Antibody substitutions against a Knr4/Smi1-like protein

The target is a Knr4/Smi1-like domain-containing protein from Desulfovibrio subterraneus.

Target sequence: MNMYCIGSAIDCVVMLAKENALRPPCPSDFIIDKFQAKYGVNIHKDHRALLSRVSNIFFRHYELLTITEREDSASELSEALLFLRENGVPKDWVPVCESNGDYFCVDSDGVVHFWSHNGPTDEKWESLAHWVKQVWIDGE

Starting antibody Fv, with heavy (HC) and light (LC) chains each numbered sequentially: VH: QVQLKESGPGLVAPSQSLSITCTVSGFSLTIFRVHWVRQPPGKGLEWLGVILGNDNKKYNSALMSRLSINRDNSKSQVFLKLNSLQTDDTAIYYCARLPFSFRSKSRYWGQGTLVTVSA VL: DIQMTQSPASLSASVGETVTITCRASENIRNYLAWYQHKQGKSPQLLVYNAANLAEGVPSRFSGSGSGTQFSLKINSLQPEDFGSYYCQHYLEYPSTFGGGTKLEIK

The two are predicted to dock like this:
């Protein structure tokens, strides 16, 4: 089994989390498409898979940023996106998860970056599946 | 340096309207949410409402018929309006940036302004 | 709306004691819960966010715990400056609500 396939990584999170889905529910494809049009971004296919299946799960120390129709959730992706854009983050970076005021972001090539308050770091994960396995599941 | 400061009328008569201005500095109203909270004398904290960066507003369910929140982004100001005042609307009124998950370190309160509703 | 039930409403304790204040949410709020200290004449001060994370500058004698619907604030080895009122608040969704508060007094 390819440990770095997004579907397998998500299945592992779902199996390990053991929690019921919480509010708000994960966004539909319609809600994600609407977000893309409104903010002029492309959601990477692996990021869409995460949003659709596990963006309402708190597991270990992380919860993903999510998209809601009213854009009023406590973990709202649009607010993180606008904050990062105001702070000079590249336009093709889309935030995935927050960590103590810093962010994991995926670029248009599917590479995950870690942005700190003082700008990007050298930390990278070659895909969201690597990030899910190495950071979210394994705690690296 | 993030700051919020409330400016209110002090004393207001019943049945009139209350207007309080929150002047902010050090952050953009188009990105950060601003909340209103009050505390009546001898009572607990009461959440009143919030204005989001996208201009959406949410209100305390018990007050929503009398309460409005608006802003002027060019002046960095948020406004609270409470209509049909009663004496039990006497309170210290605060504007604040309150916790939510991705901005958990960004916690700022104004000093508060006392508003007394009395004949 | 989500209701926050806080207990006790008042509490007397001596310096050096350990106290625990609890909050119950009427619905699952994950870890979207904050604790505040509020002293008369001051603005509320954040103590704990996301149920268990200490805010910057808060002494380590404060700790938060819980998730879902049951939450606690523990204060070890009370100091004179810890007396005042304490509030929990959920921020899962709007409307946000505070608990009824706990007044902590010197015995």
């Amino acid at each position: 089994m390819n440990m770095y396939c997004i579907g397998s990584a998500i299945d592992c999170v779902v199996m390990l989390a053991k929690e019921n889905a919480l509010r708000p529910p994960c966004p539909s494809d319609f809600i994600i498409d609407k977000f893309q049009a409104k903010y002029g971004v492309n959601i990477h296919k692996d990021h869409r898979a995460l949003l659709s299946r596990v963006s309402n799960i708190f597991f270990r120390h992380y919860e993903l940023l999510t998209i809601t129709e009213r854009e009023d959730s406590a973990s709202e992706l649009s607010e993180a996106l606008l904050f990062l854009r105001e702070n000079g983050v590249p336009k093709d970076w889309v935030p995935v998860c927050e960590s103590n005021g810093d962010y994991f972001c995926v670029d248009s090539d599917g590479v995950v970056h870690f942005w700190s308050h003082n700008g990007p770091t050298d930390e990278k994960w070659e895909s969201l599946a690597h990030w899910v396995k190495q950071v979210w599941i394994d705690g690296e | 340096q993030v700051q919020l400061k409330e400016s209110g009328p002090g004393l207001v008569a019943p049945s009139q309207s209350l207007s309080i201005t929150c002047t902010v500095s050090g952050f953009s109203l188009t990105i950060f949410r601003v909340h209103w909270v009050r505390q009546p004398p001898g009572k607990g904290l009461e959440w009143l409402g919030v204005i989001l960066g996208n201009d959406n507003k949410k209100y305390n369910s018990a007050l929503m018929s009398r309460l409005s929140i608006n802003r002027d982004n060019s002046k960095s100001q948020v406004f609270l309006k409470l209509n049909s005042l009663q004496t039990d609307d006497t309170a210290i009124y605060y504007c604040a940036r309150l916790p939510f998950s991705f901005r958990s370190k960004s916690r700022y309160w104004g000093q508060g302004t006392l508003v007394t509703v009395s004949a | 709306d989500i209701q926050m039930t806080q207990s006790p409403a008042s509490l007397s304790a001596s310096v050096g004691e350990t106290v625990t204040i609890t909050c119950r949410a009427s619905e699952n709020i994950r870890n979207y819960l904050a604790w505040y200290q509020h002293k008369q004449g001051k603005s509320p001060q954040l103590l704990v966010y996301n149920a268990a994370n200490l805010a910057e500058g808060v002494p380590s004698r404060f700790s938060g715990s819980g998730s879902g619907t049951q939450f606690s604030l523990k204060i070890n080895s009370l100091q004179p400056e810890d007396f005042g009122s304490y509030y929990c608040q959920h921020y899962l969704e709007y409307p946000s609500t505070f608990g009824g508060g706990t007044k902590l007094e010197i015995k």

All structures and binding outcomes here are computed predictions, and none has been measured.

1. Does HC S101L with HC F102T improve recognition of the target over the starting design? No, predicted recognition worsens greatly. In CDR-H3, S101 hydrogen-bonds to target S75, while F102 rests against target L65, S75, E98 and Y103. The variant has no reliable placement on the target. Leucine lacks serine's hydroxyl and threonine is much smaller than phenylalanine, but this pairing cannot separate their effects.

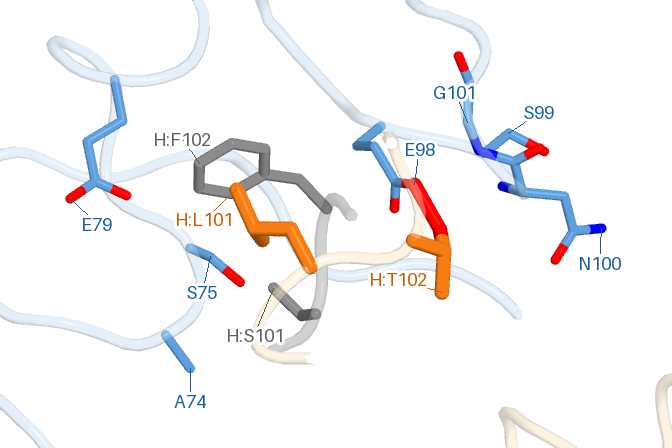
HC S101L and F102T near target A74, S75, E79 and E98, with old side chains gray, new ones orange and target residues blue. In every panel, a dashed line is a polar contact in that particular model; the text follows the consensus of the predictions, so the two can differ.

2. True or false: the HC N56E variant binds less tightly than the best design so far? True, it is predicted to bind far less tightly. N56, in CDR-H2, hydrogen-bonds to the backbone of target R70, and with glutamate the binding mode becomes uncertain. Glutamate cannot donate that bond, and its charge may be repelled by target E71 and D72.

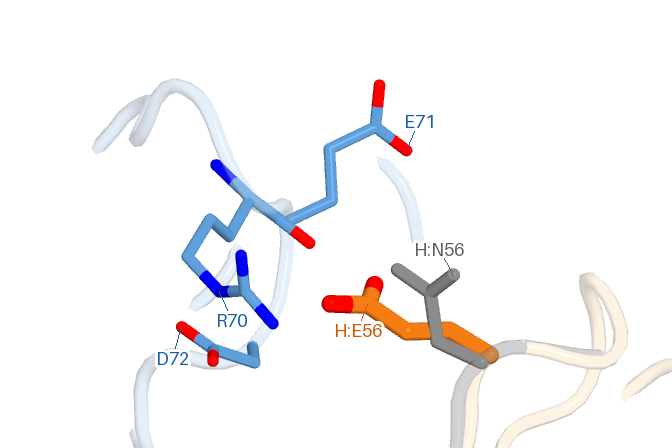
HC N56E, overlaid on the earlier pose, beside target R70, E71 and D72.

3. Is the HC R33K variant a weaker or stronger partner for the target? Much weaker, by prediction. R33, in CDR-H1, forms a salt bridge with target E79 and hydrogen-bonds to the backbone of target D72 and S73. Lysine keeps the charge but yields no dependable complex, suggesting that the site needs arginine's broad guanidinium group to engage several partners at once.

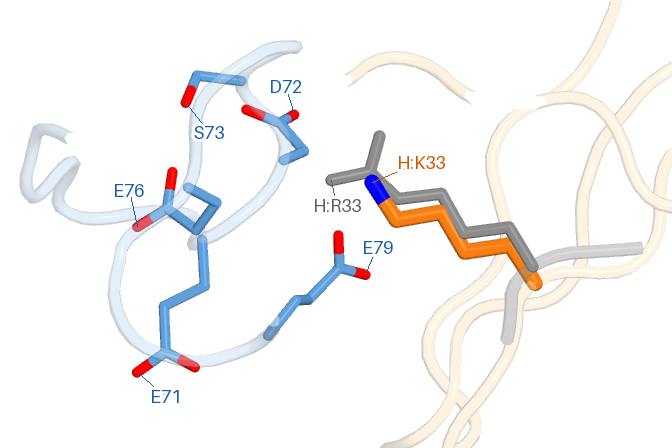
HC R33K, overlaid on the earlier pose, among target D72, S73 and E79.

4. Is the LC Y91K variant better, worse or the same for binding, compared with the best design so far? Far worse, the model predicts. Y91, in CDR-L3, only grazes target A74, yet the variant cannot be placed with confidence. So slight a contact does not explain the result; the ring may support neighboring antibody loops.

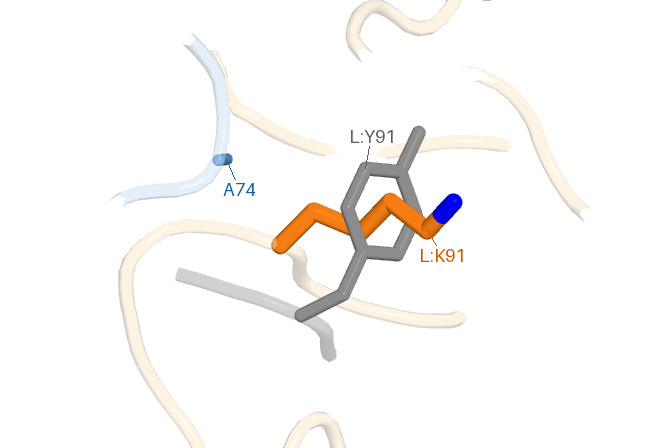
LC Y91K near target A74.

5. What does HC L52S do to binding? It severely impairs predicted binding. L52, in CDR-H2, lies against target D72, and the serine variant finds no convincing orientation. Although D72 is charged, leucine's nonpolar bulk may help seat this target loop in a way that a small polar side chain cannot.

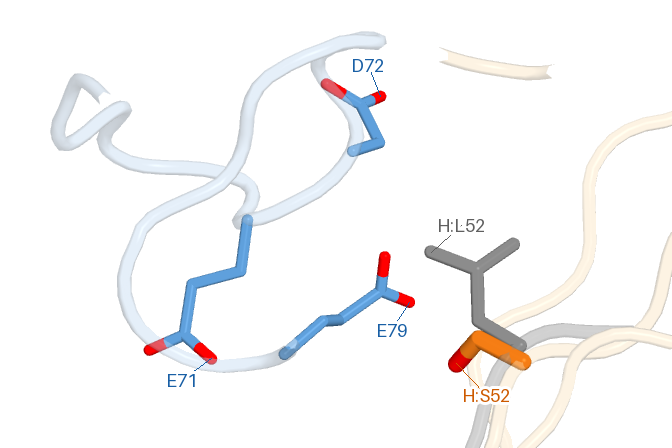
HC L52S, overlaid on the earlier pose, near target E71, D72 and E79.

6. If HC R33G and HC P99V are introduced, is binding predicted to drop? Yes, steeply, and no trustworthy complex remains. Glycine removes the side chain that ties R33 to target D72, S73 and E79. P99, in CDR-H3, has no persistent target contact, though it may shape its loop. Losing arginine could be enough, given R33K, but P99V is not tested alone.

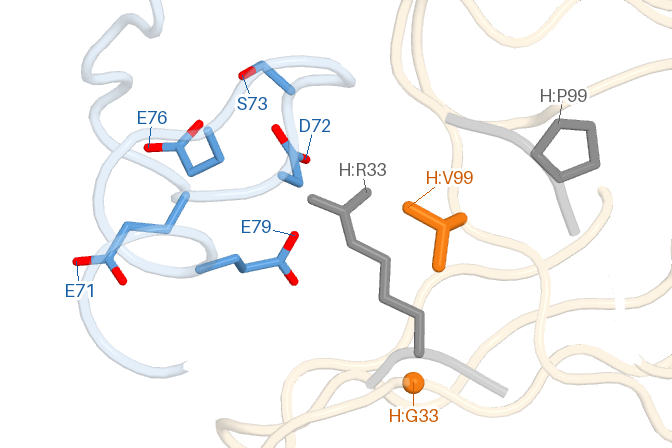
HC R33G and P99V, overlaid on the earlier pose, with target D72, S73 and E79.

7. Does HC L52N with LC R30F improve recognition of the target? No, modelled recognition is far worse, with the docking left unresolved. Asparagine puts another polar group where L52 meets target D72. R30, in CDR-L1, touches target L22, hydrogen-bonds to the backbone of target R23 and N56, and pairs with target E63. Phenylalanine can supply neither those bonds nor the charge, so either substitution could be responsible.

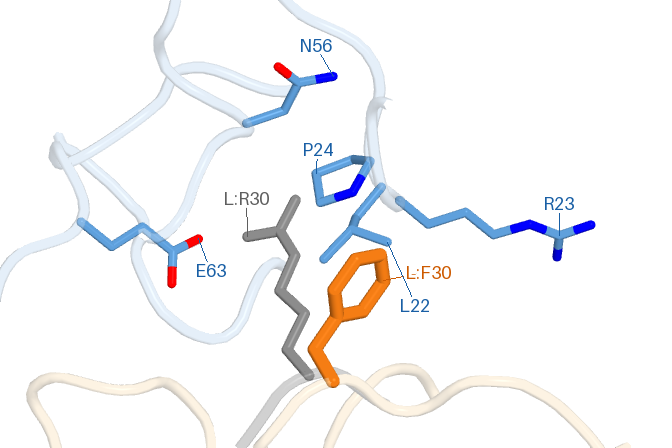
LC R30F, overlaid on the earlier pose, near target L22, R23, N56 and E63.

8. True or false: the variant with HC R33I and LC L92F binds less tightly than the best design so far? True, computed binding is far weaker, and no clear binding mode emerges. Isoleucine cannot reproduce R33's salt bridge to target E79 or its backbone hydrogen bonds. L92, in CDR-L3, merely brushes target R23 and A74. Arginine's loss is the likelier cause, although the larger ring at 92 may contribute.

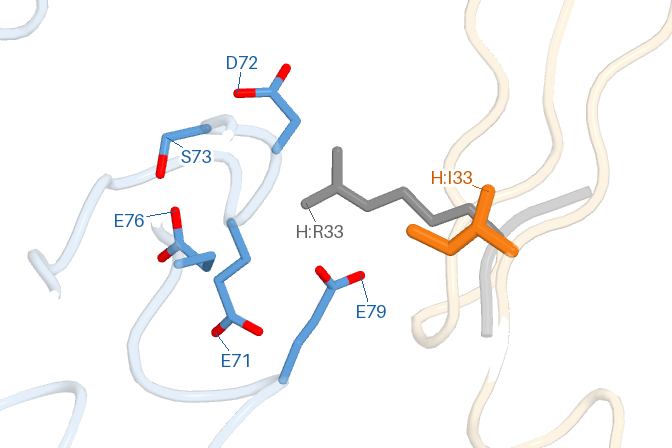
HC R33I, overlaid on the earlier pose, among target D72, S73 and E79.

9. Is the variant with HC R103Y and LC Y32H a weaker or stronger partner? Much stronger, according to the prediction, and it becomes the best design so far. HC R103, in CDR-H3, skims target E79, A80, F83, E98 and Y103, whereas the tyrosine lightly touches only target Y103. In CDR-L1, H32 keeps Y32's hydrogen bond to target E63 and now leans on that residue instead of target A74.

Elsewhere, HC S104 gains a hydrogen bond to target E98, LC N53 gains one to target N100, and LC R30 meets target F58. The benefit may come from the loops settling differently, but neither substitution can be credited alone. Both are carried forward.

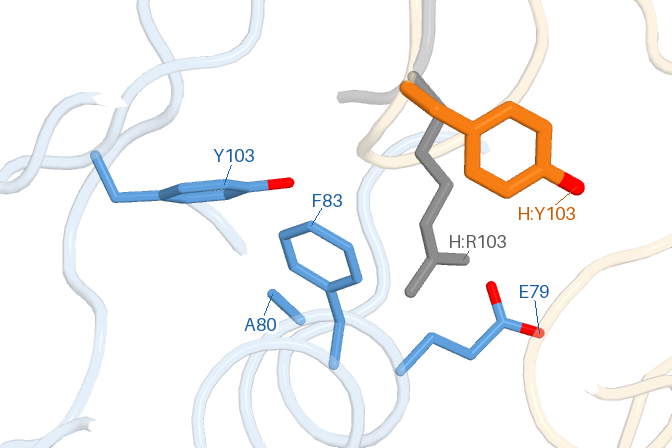
HC R103Y near target E79, A80, F83 and Y103.

10. Is the variant with HC I31Q and HC F102R better, worse or the same for binding, compared with the best design so far? Far worse in the model, which cannot settle on a complex. I31, in CDR-H1, covers target helix residues L82, F83 and E86. F102 now sits against target E79, A80, F83 and Y103, its backbone hydrogen-bonding to the last. Both substitutions bring strongly polar groups to a partly hydrophobic surface, and either may be costly.

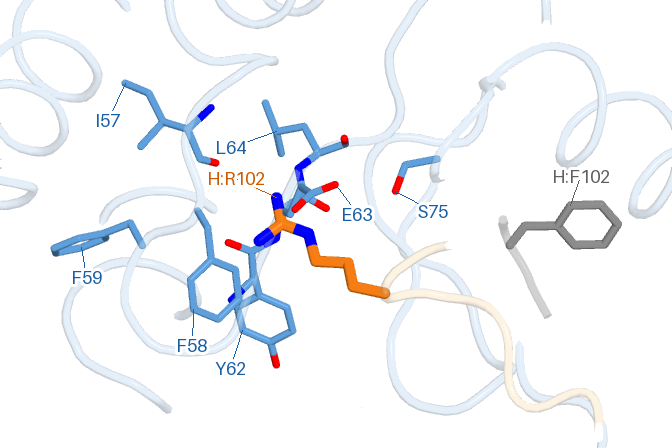
HC F102R, overlaid on the earlier pose, with target F58, E63 and S75.

11. What do HC R33P and HC K58Y together do to binding? They sharply impair predicted binding and leave the antibody's placement in doubt. R33 holds target E79 and the backbone of target S73, while K58, in CDR-H2, forms a salt bridge with target D72. Tyrosine would relieve K58's proximity to the like-charged target R70, but the pair removes two salt bridges, and proline may also distort CDR-H1.

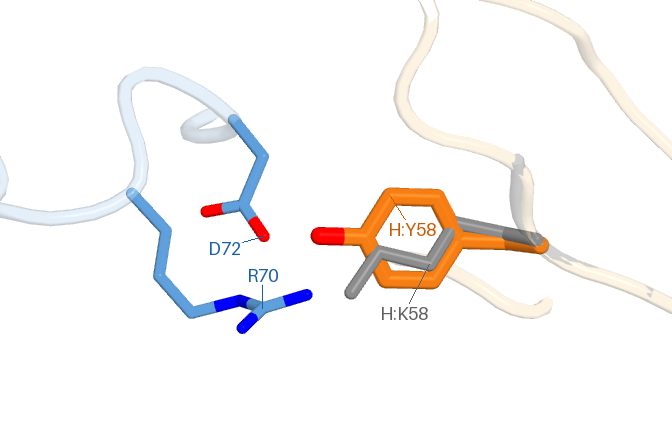
HC K58Y, overlaid on the earlier pose, beside target R70 and D72.

12. If HC I31E and HC S101R are introduced, is binding predicted to drop? Yes, by a wide margin, with no credible arrangement on the target. Glutamate replaces I31's nonpolar contact with target L82 and F83 and brings negative charge toward target E86. S101 now makes a backbone-to-backbone hydrogen bond with target A74, an approach perhaps too close for arginine. Their separate effects are unknown.

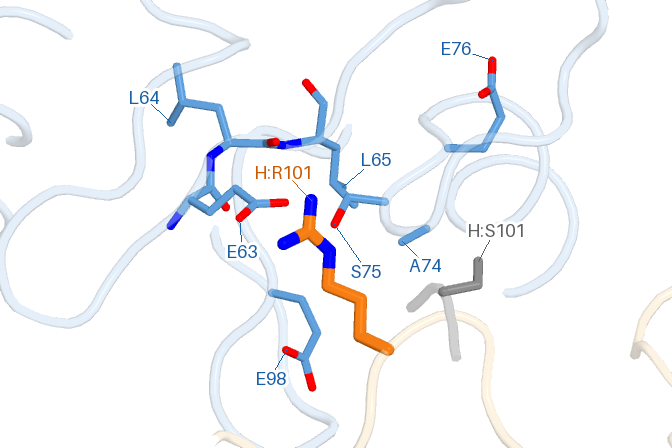
HC S101R, overlaid on the earlier pose, near target E63, A74 and S75.

13. Does HC S28G improve recognition of the target? No, predicted recognition worsens. S28, in CDR-H1, has only a glancing contact with target E86, and glycine makes no lasting one. That small loss explains little; added loop flexibility may matter too.

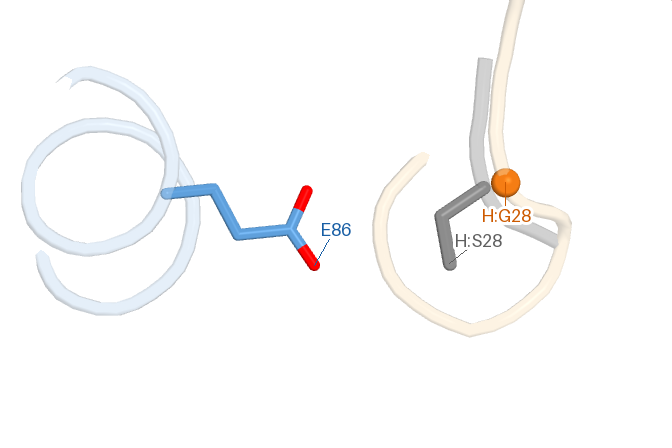
HC S28G near target E86.

14. True or false: the HC S104N variant binds less tightly than the best design so far? True, it is expected to bind less tightly. S104, in CDR-H3, hydrogen-bonds to target E98, while asparagine keeps no consistent target contact. An amide can also donate hydrogen bonds, but the shorter hydroxyl probably fits the spacing better.

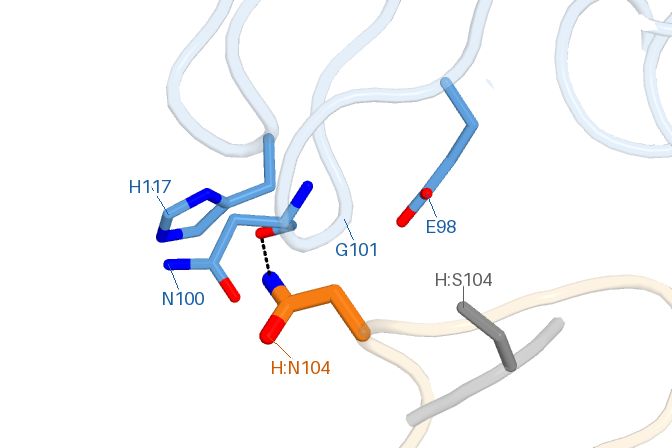
HC S104N near target E98, N100, G101 and H117, with the earlier binder overlaid on the new pose.

15. Is the HC F102T variant a weaker or stronger partner for the target? Stronger, the model indicates, and the substitution is kept. Threonine gives up phenylalanine's contact with target F83 but still touches target E79 and A80 and keeps the backbone hydrogen bond to target Y103. It adds contacts with target L65 and S75, plus hydrogen bonds to the backbone of target A74 and E76. HC N56, F100 and S101 also gain packing against target D72, E79 and A74, respectively.

A small hydroxyl-bearing side chain seems to let CDR-H3 nestle closer. This casts suspicion on S101L in the first variant, although the benefit of F102T may depend on HC R103Y and LC Y32H, which that variant lacks.

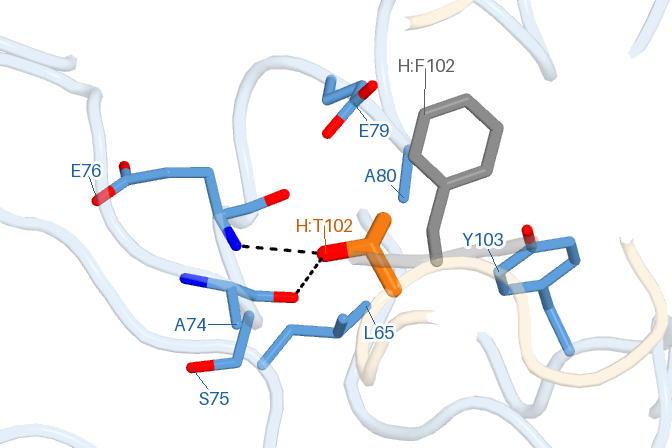
HC F102T among target L65, A74, S75, E76, E79, A80 and Y103.

The best design overall carries HC F102T, HC R103Y and LC Y32H. It has a confidently modelled interface and is predicted to bind far better than the starting design.

Final sequence: VH: QVQLKESGPGLVAPSQSLSITCTVSGFSLTIFRVHWVRQPPGKGLEWLGVILGNDNKKYNSALMSRLSINRDNSKSQVFLKLNSLQTDDTAIYYCARLPFSTYSKSRYWGQGTLVTVSA VL: DIQMTQSPASLSASVGETVTITCRASENIRNHLAWYQHKQGKSPQLLVYNAANLAEGVPSRFSGSGSGTQFSLKINSLQPEDFGSYYCQHYLEYPSTFGGGTKLEIK

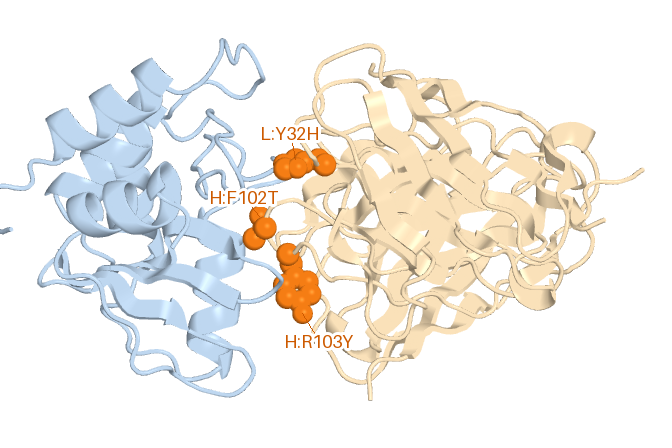
The final complex, with the target pale blue, the binder pale orange and side chains that differ from the start as orange spheres.

The predictions favor a binder that meets the target's acidic residues and exposed loop backbone with well-placed hydrogen-bond donors. That means arginine at HC 33 for target E79 and S73, asparagine at HC 56 for the target R70 backbone, and serine at HC 104 for target E98. Leucine at HC 52 and threonine at HC 102 fit along the target loop from D72 to E76.

Support is less direct for positions changed only in pairs. There the predictions favor lysine at HC 58 for target D72, arginine at LC 30 and histidine at LC 32 for target E63, and a small serine at HC 101. They also favor nonpolar isoleucine at HC 31 against target F83, and tyrosine at HC 103, which ends up against target G101 and H117.

They argue against replacing HC R33, even with lysine, placing an acid at HC 56, making HC 52 polar, or enlarging HC 101 or 104. Even lightly contacting residues such as HC S28 and LC Y91 are not safely treated as expendable.